# Nanobody variants against replication factor A protein 3

The target was replication factor A protein 3 from Zoopagomycota.

Target sequence: MEKPTPRVNSGMLPQYTNTSVRLVGKVLQVQGTKAILEASDHGKVNIDLMPENNFGTQYVEVIGLVQDGRSIQEYSSCNLGDNFDLGNYNKLVELSQKYQGLFQ

Starting nanobody, numbered sequentially along the chain: QVQLVETGGGLVQAGGSLRLSCAASGNISNALLTGWYRQAPGKQRELVAAIYINGRLKYADSVQGRFTISRDNAKNAVYLQMNSLTPEDTAVYFCNANRLNRANLYYYYEYWGQGTQVTVSS

The predicted pose of the binder on its target:
């Protein structure tokens, strides 16, 4: 069955364990294949990066699988630039949860 | 489309062992998650064991140390070795795989087998 990949912030991660999600955040730290992002609700999220990742701007979108311990195994990412509005994105995240069928 | 078929269930005495097999009709070596769930009568389906795309394994606390998940990529198969079985392990066991939709990353594919019954007698 085909399942959607929802937009989430850090507070939503426990309810999406073992499912694929989209998360936007500010890159705080990158060490090897590990990164820490500040999500749109300002919580910190650990990211396990694919070896061929290309984080190149301060803000990124990660698509990946949520794991125990509130981390994401990344399998795709996109650079969003250095001037991204996390506050407005968090409003989109909250709306997308309320109206899930419309924001796919 | 991938089809999953479970085998290896049956009746076993407490303390015994069973090995479940899940044969896939297509390549599942790149699945985001491949695993086993179980559902006892009147209960919700719960995760038993999983293999993630990065190779990490996860087990439910109730089976940790007794069950072992493994994968044979050449055979497109996933296995669950179940040792030291107790009556609380009685359930229908389902094979599950979640795969990337490479054409549209806003979706992923979720596959389930039809299940195999495991009954552990006291």
């Amino acid at each position: 069955m085909e399942k959607p990949t929802p937009r989430v912030n850090s507070g939503m991660l426990p309810q999406y364990t073992n499912t694929s999600v989209r998360l936007v955040g500010k890159v705080l730290q990158v060490q090897g294949t590990k990164a820490i992002l500040e999500a749109s609700d300002h919580g910190k999220v650990n990211i396990d990066l694919m070896p061929e990742n290309n984080f190149g701007t301060q803000y990124v979108e990660v698509i990946g699988l949520v794991q125990d311990g509130r981390s994401i195994q990344e399998y795709s990412s996109c650079n969003l630039g250095d001037n991204f509005d996390l506050g407005n994105y968090n409003k989109l995240v909250e709306l997308s949860q309320k109206y899930q069928g419309l924001f796919q | 489309q991938v089809q999953l078929v479970e085998t290896g269930g049956g009746l076993v005495q407490a303390g015994g062992s069973l090995r479940l097999s899940c044969a896939a009709s297509g390549n599942i070596s790149n699945a985001l998650l491949t695993g086993w769930y179980r559902q006892a009568p009147g209960k919700q389906r719960e995760l038993v064991a999983a293999i993630y795309i990065n190779g990490r394994l996860k087990y439910a606390d109730s089976v940790q140390g007794r069950f072992t998940i493994s994968r044979d990529n050449a055979k497109n198969a996933v296995y669950l070795q179940m040792n030291s079985l107790t009556p609380e392990d009685t359930a229908v066991y389902f094979c599950n795989a979640n795969r990337l939709n490479r054409a549209n990353l806003y979706y992923y594919y979720e596959y389930w087998g039809q299940g195999t019954q495991v009954t552990v007698s006291s």

All structures and binding effects described here were computed, not measured in a laboratory.

## Y106I and Y107F

In the binder's CDR3, Y106 paired its backbone with target T5 and touched R22, while Y107 lay against target E2, K3 and P4. Introducing Y106I and Y107F into the parent (the best design so far, initially the starting nanobody) shifted predicted binding unfavorably. No reliable binding mode emerged, and this mutant alone could not separate the two changes.

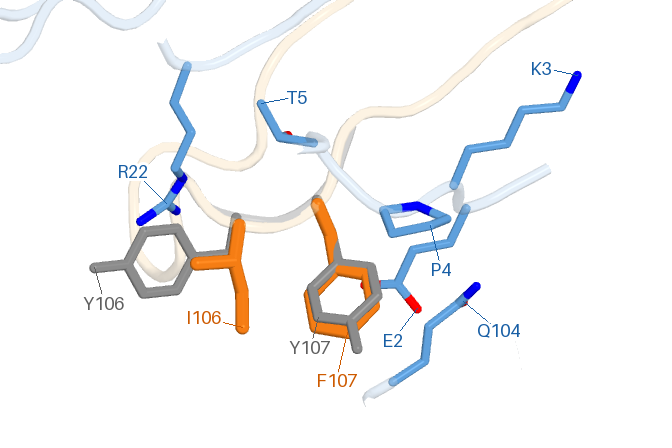
Y106I and Y107F near target E2–T5 and R22, with old side chains gray, new ones orange and target residues blue. The close-ups each come from a single predicted structure, whose polar contacts are dashed; only those that persist from model to model count as bonds in the text.

## Y52F

Y52 in CDR2 hydrogen-bonded to target N18 and rested on L65. With Y52F, the binder was predicted to underperform the parent. Its placement was uncertain, but phenylalanine lacks only the hydroxyl, suggesting that the bond to N18 mattered.

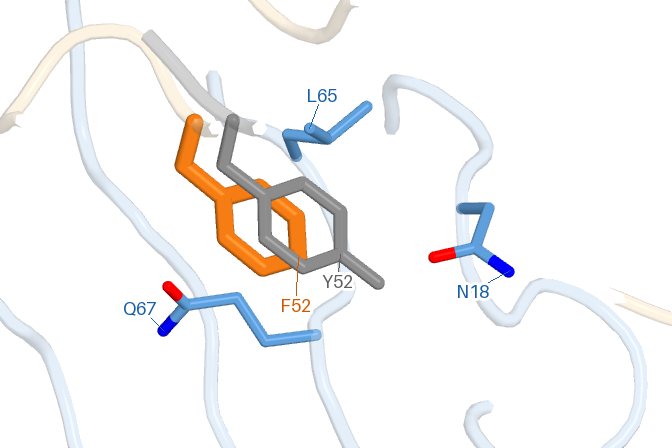
Y52F with target N18, L65 and Q67.

## Y107F

Y107F alone removed the hydroxyl from the ring lying along target E2–P4. Predicted affinity was similar to the parent's, and the change was not retained. F107 kept those contacts and added a backbone hydrogen bond to target T5, while binder K58 lost its close packing with target D68. The hydroxyl appeared dispensable, implicating Y106I, alone or in combination, in the first mutant's decline.

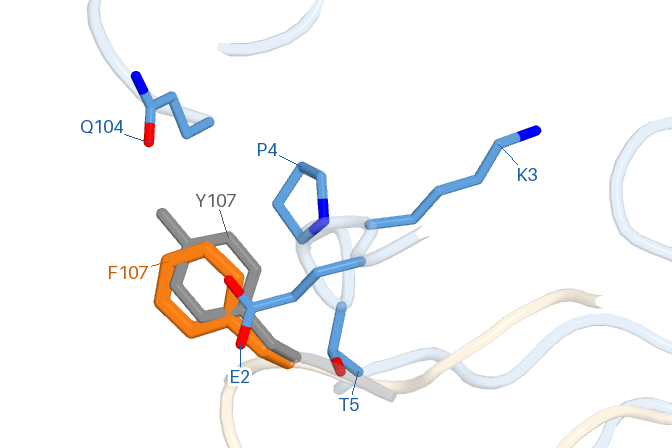
Y107F with target E2–T5 and Q104.

## Y52S

Y52S put a small alcohol in place of the tyrosine touching target N18 and L65. The change weakened predicted binding, and the complex could not be modelled with confidence. Together with Y52F, this suggested that the site needed both the hydroxyl and the ring that held it within reach of N18.

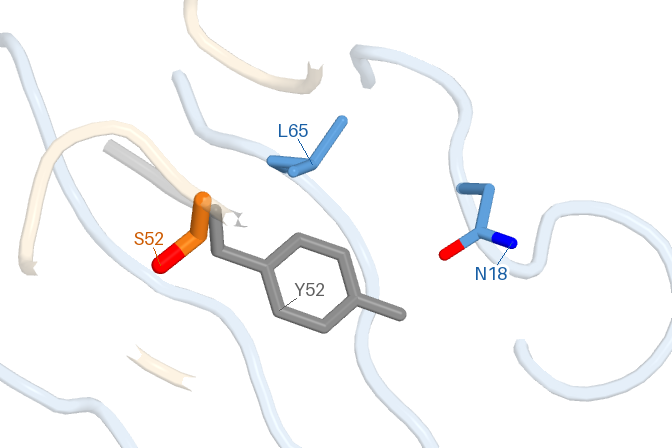
Y52S, laid onto the parent's pose, with target N18 and L65.

## N101G

N101 in CDR3 hydrogen-bonded to target E2. A binder carrying N101G was expected to fall short of the parent. No dependable pose was found. Glycine may have cost the bond to E2, loosened the loop, or both.

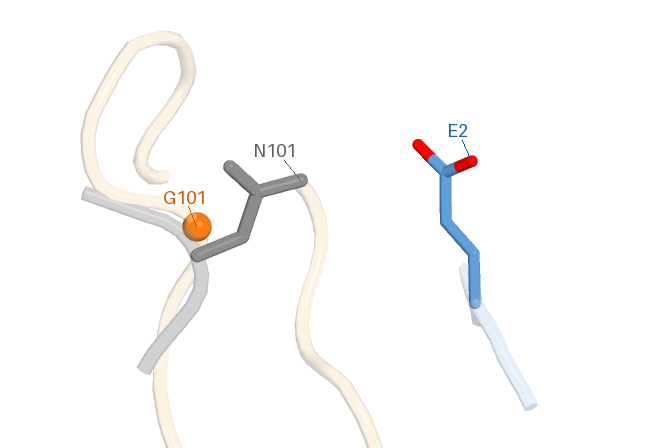
N101G with target E2.

## Y106N and Y107R

Y106N and Y107R replaced the rings touching target R22 and E2–P4, respectively. This mutant had lower predicted affinity than the parent and no well-defined orientation. Losing aromatic packing or placing arginine near target K3 could have contributed, but neither change was isolated.

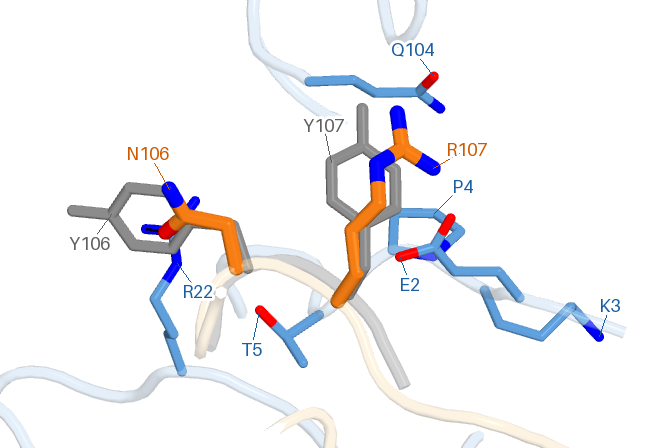
Y106N and Y107R with target E2–T5 and R22.

## Y107N

Y107N substituted a short amide for the ring against target E2, K3 and P4. It moved predicted binding in an unfavorable direction, leaving the contacts unresolved. Since phenylalanine had been tolerated, the broad aromatic surface was probably what this stretch of the target required.

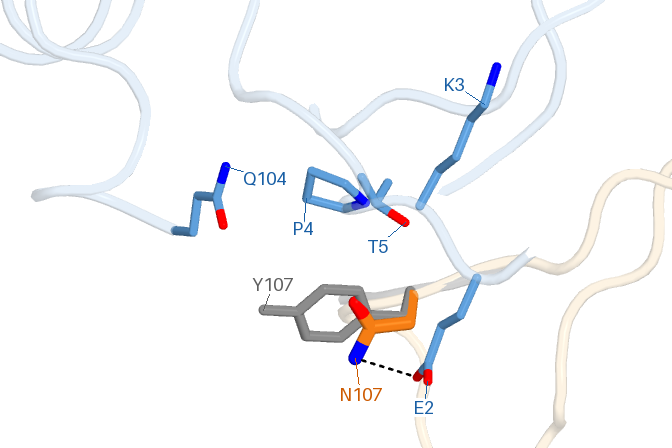
Y107N with target E2–T5 and Q104.

## Y107I and E110W

Y107I was combined with E110W. Y107 covered target E2–P4, while E110, also in CDR3, paired its backbone with target M1 and formed a salt bridge with K3. With both changes, the binder was predicted to trail the parent. The model gave no trustworthy arrangement, so loss of the ring at 107 could not be distinguished from added bulk at 110.

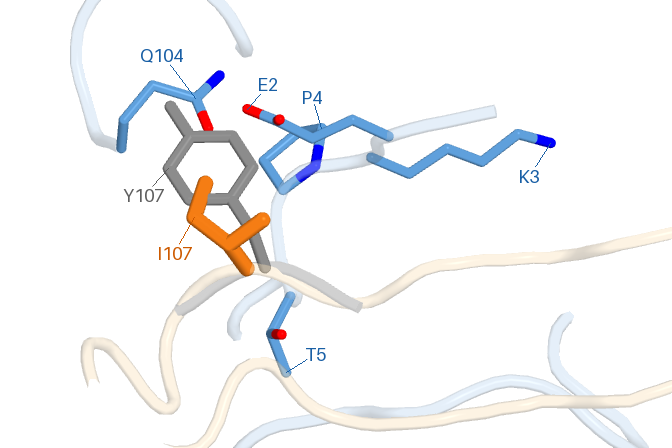
Y107I with target E2–T5 and Q104.

## L33Y

L33 in CDR1 touched target N18 and L65. The L33Y mutant's predicted affinity was about that of the parent, which was kept. Y33 preserved both contacts. Elsewhere, binder framework residue Y37 gained a hydrogen bond to target N18, Y107 a backbone hydrogen bond to target T5, and Y108 a contact with target T19. The site apparently had room for a ring, although the additions brought no clear benefit.

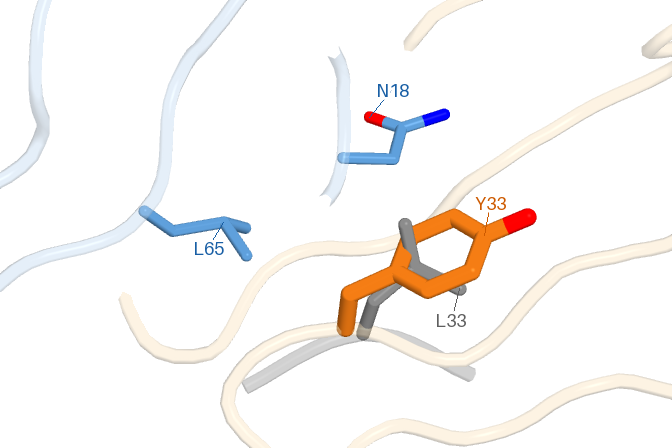
L33Y with target N18 and L65.

## L100F and Y108R

In CDR3, L100 leaned on target Y75, while Y108 paired its backbone with target K3 and lay over K3, P4 and S20. Together, L100F and Y108R worsened predicted binding, and no convincing complex was obtained. Crowding at target Y75 and a positive charge near K3 were both possible causes.

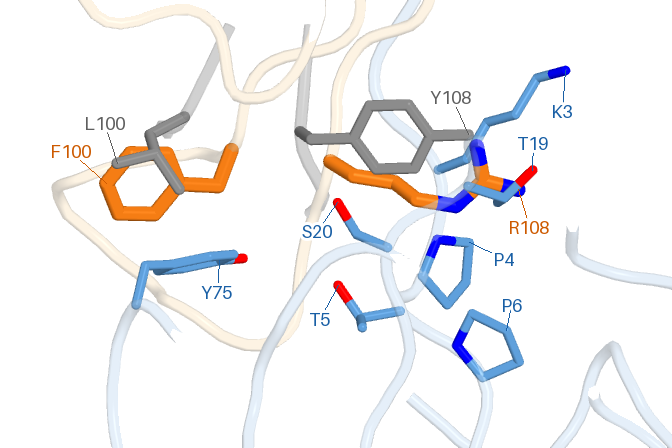
L100F and Y108R with target K3–P6, T19, S20 and Y75.

## L33T

L33T shortened the side chain touching target N18 and L65 and made it more polar. With threonine, the binder was expected to bind less well than the parent. The pose was unreliable, but the tolerance of leucine and tyrosine suggested that a larger side chain was needed to reach this surface.

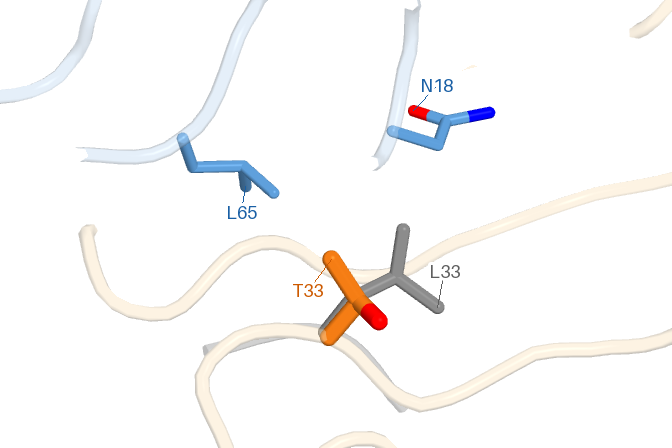
L33T with target N18 and L65.

## Y108D

Y108D placed a carboxylate where the tyrosine had covered target K3, P4 and S20. Predicted affinity was lower than the parent's, with no settled binding mode. Any attraction to target K3 apparently failed to compensate for the missing ring.

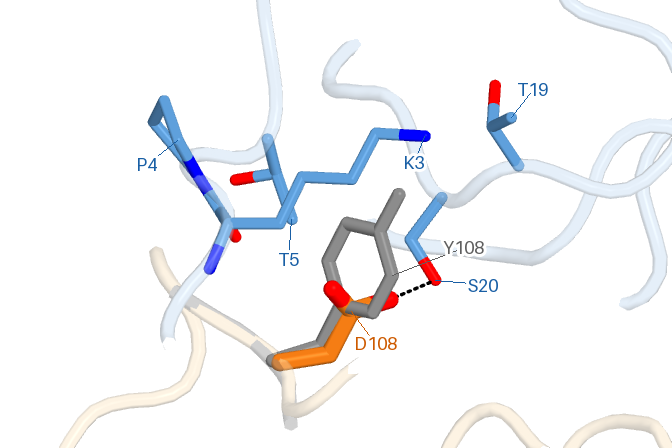
Y108D with target K3–T5, T19 and S20.

## L100I

L100I altered the branching of the side chain resting on target Y75. It shifted predicted binding favorably, and this mutant became the parent. I100 still touched Y75, while binder Y37 gained a hydrogen bond to target N18 and Y108 reached target T19. Isoleucine may have seated the loop better, but these same contacts had appeared with L33Y without benefit, so they did not fully explain the gain.

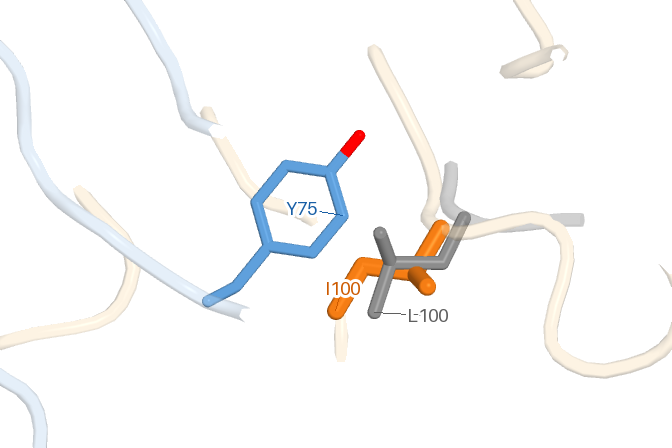
L100I with target Y75.

## Y108G

In the new parent, Y108 paired its backbone with target K3 and spread over K3, P4, T5, T19 and S20. With Y108G, the binder was predicted to fall far behind the parent, and it could not be placed reliably. Glycine probably both emptied this patch and made the paired backbone more flexible.

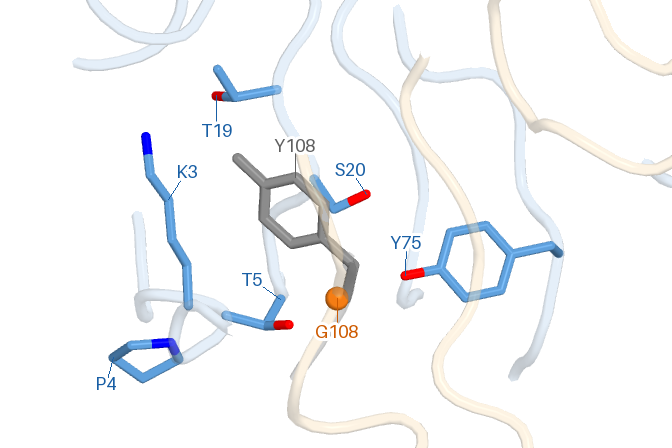
Y108G with target K3–T5, T19, S20 and Y75.

## Y108D in the I100 background

Y108D was next introduced alongside I100, replacing the ring that spanned target K3–T5, T19 and S20. Computed affinity was lower than the parent's. D108 retained the backbone pairing with K3 and hydrogen-bonded to S20, but the packing disappeared. The polar bond seemed a poor exchange for broad surface contact.

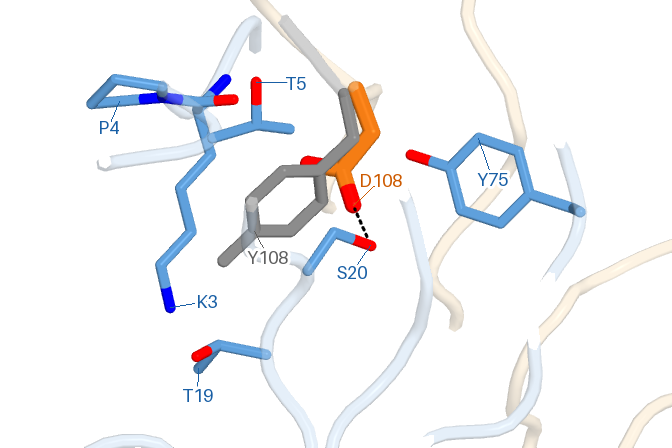
Y108D in the I100 parent, with target K3–T5, T19, S20 and Y75.

## Y106D and E110V

Y106D replaced the ring beside target R22, and E110V removed the charge paired with target K3. The pair improved predicted binding and was carried forward. D106 formed a salt bridge with R22, V110 still touched K3 without the salt bridge, and their backbones remained paired with target T5 and M1, respectively. Binder L105 also gained a backbone hydrogen bond to R22. Aspartate can complement arginine as the earlier isoleucine and asparagine could not, but neither change could be credited individually.

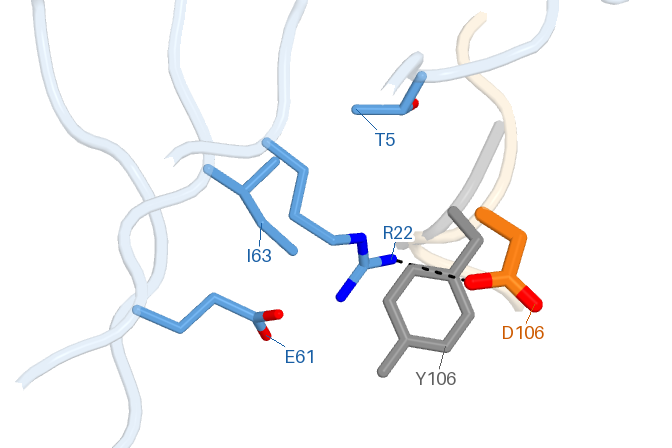
Y106D with target T5, R22, E61 and I63.

## Y108H

Y108H put a smaller, more polar ring in place of the tyrosine then covering target K3, P4, T19 and S20. The resulting binder was expected to underperform the parent. H108 kept the backbone pairing and contacts with K3 and S20, and added hydrogen bonds to T5 and the K3 backbone, but no longer lay against P4 or T19. Coverage again appeared to matter more than extra polar bonds.

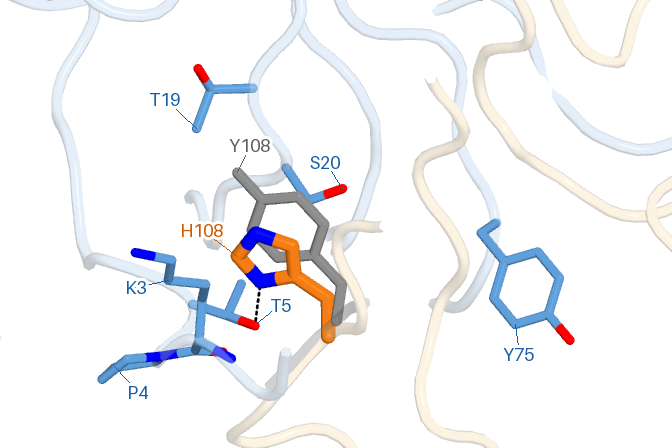
Y108H with target K3–T5, T19, S20 and Y75.

## R99L

R99 in CDR3 made no persistent contact with the target. The R99L mutant had higher predicted affinity than the parent and replaced it. L99 also lacked a stable target contact, so the contacts did not explain the result. An indirect effect on loop shape or charge was possible.

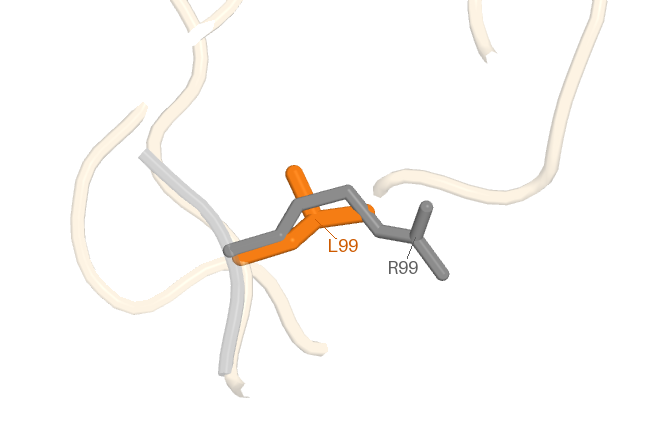
R99L, with no target residue close enough to be drawn.

## Final design and target preferences

The best design combined R99L, L100I, Y106D and E110V. It was predicted to bind far better than the starting nanobody, with a confidently modelled interface.

Final sequence: QVQLVETGGGLVQAGGSLRLSCAASGNISNALLTGWYRQAPGKQRELVAAIYINGRLKYADSVQGRFTISRDNAKNAVYLQMNSLTPEDTAVYFCNANLINRANLDYYYVYWGQGTQVTVSS

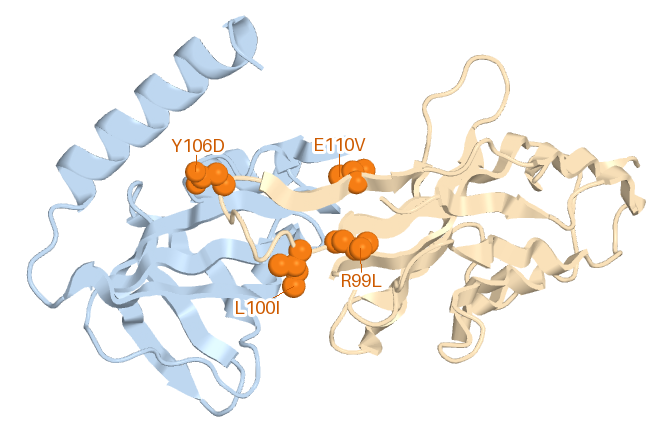
The final complex, with the target pale blue, the binder pale orange and side chains differing from the start as orange spheres.

The predictions favored a CDR3 running alongside the target's N-terminal strand, with the backbones of binder residues 106, 108 and 110 paired to target T5, K3 and M1. On this scaffold they favored tyrosine or phenylalanine at 107, over target E2–P4, and tyrosine at 108, reaching target P4, T19 and S20. Aspartate at 106, facing target R22, and valine at 110 were favored as a pair. Isoleucine at 100 suited target Y75, asparagine at 101 bonded to target E2, and leucine was preferred to arginine at 99 for unclear reasons.

Around target N18 and L65, the predictions favored tyrosine at binder position 52 and a sizeable side chain, leucine or tyrosine, at 33. Binder N54, R56 and K58 made polar contacts with target Q73, Q67 and D68 but were never varied. The predictions argued against removing the hydroxyl or ring at 52, shrinking 33, placing glycine at 101 or 108, and trading the large rings at 107 and 108 for smaller polar groups.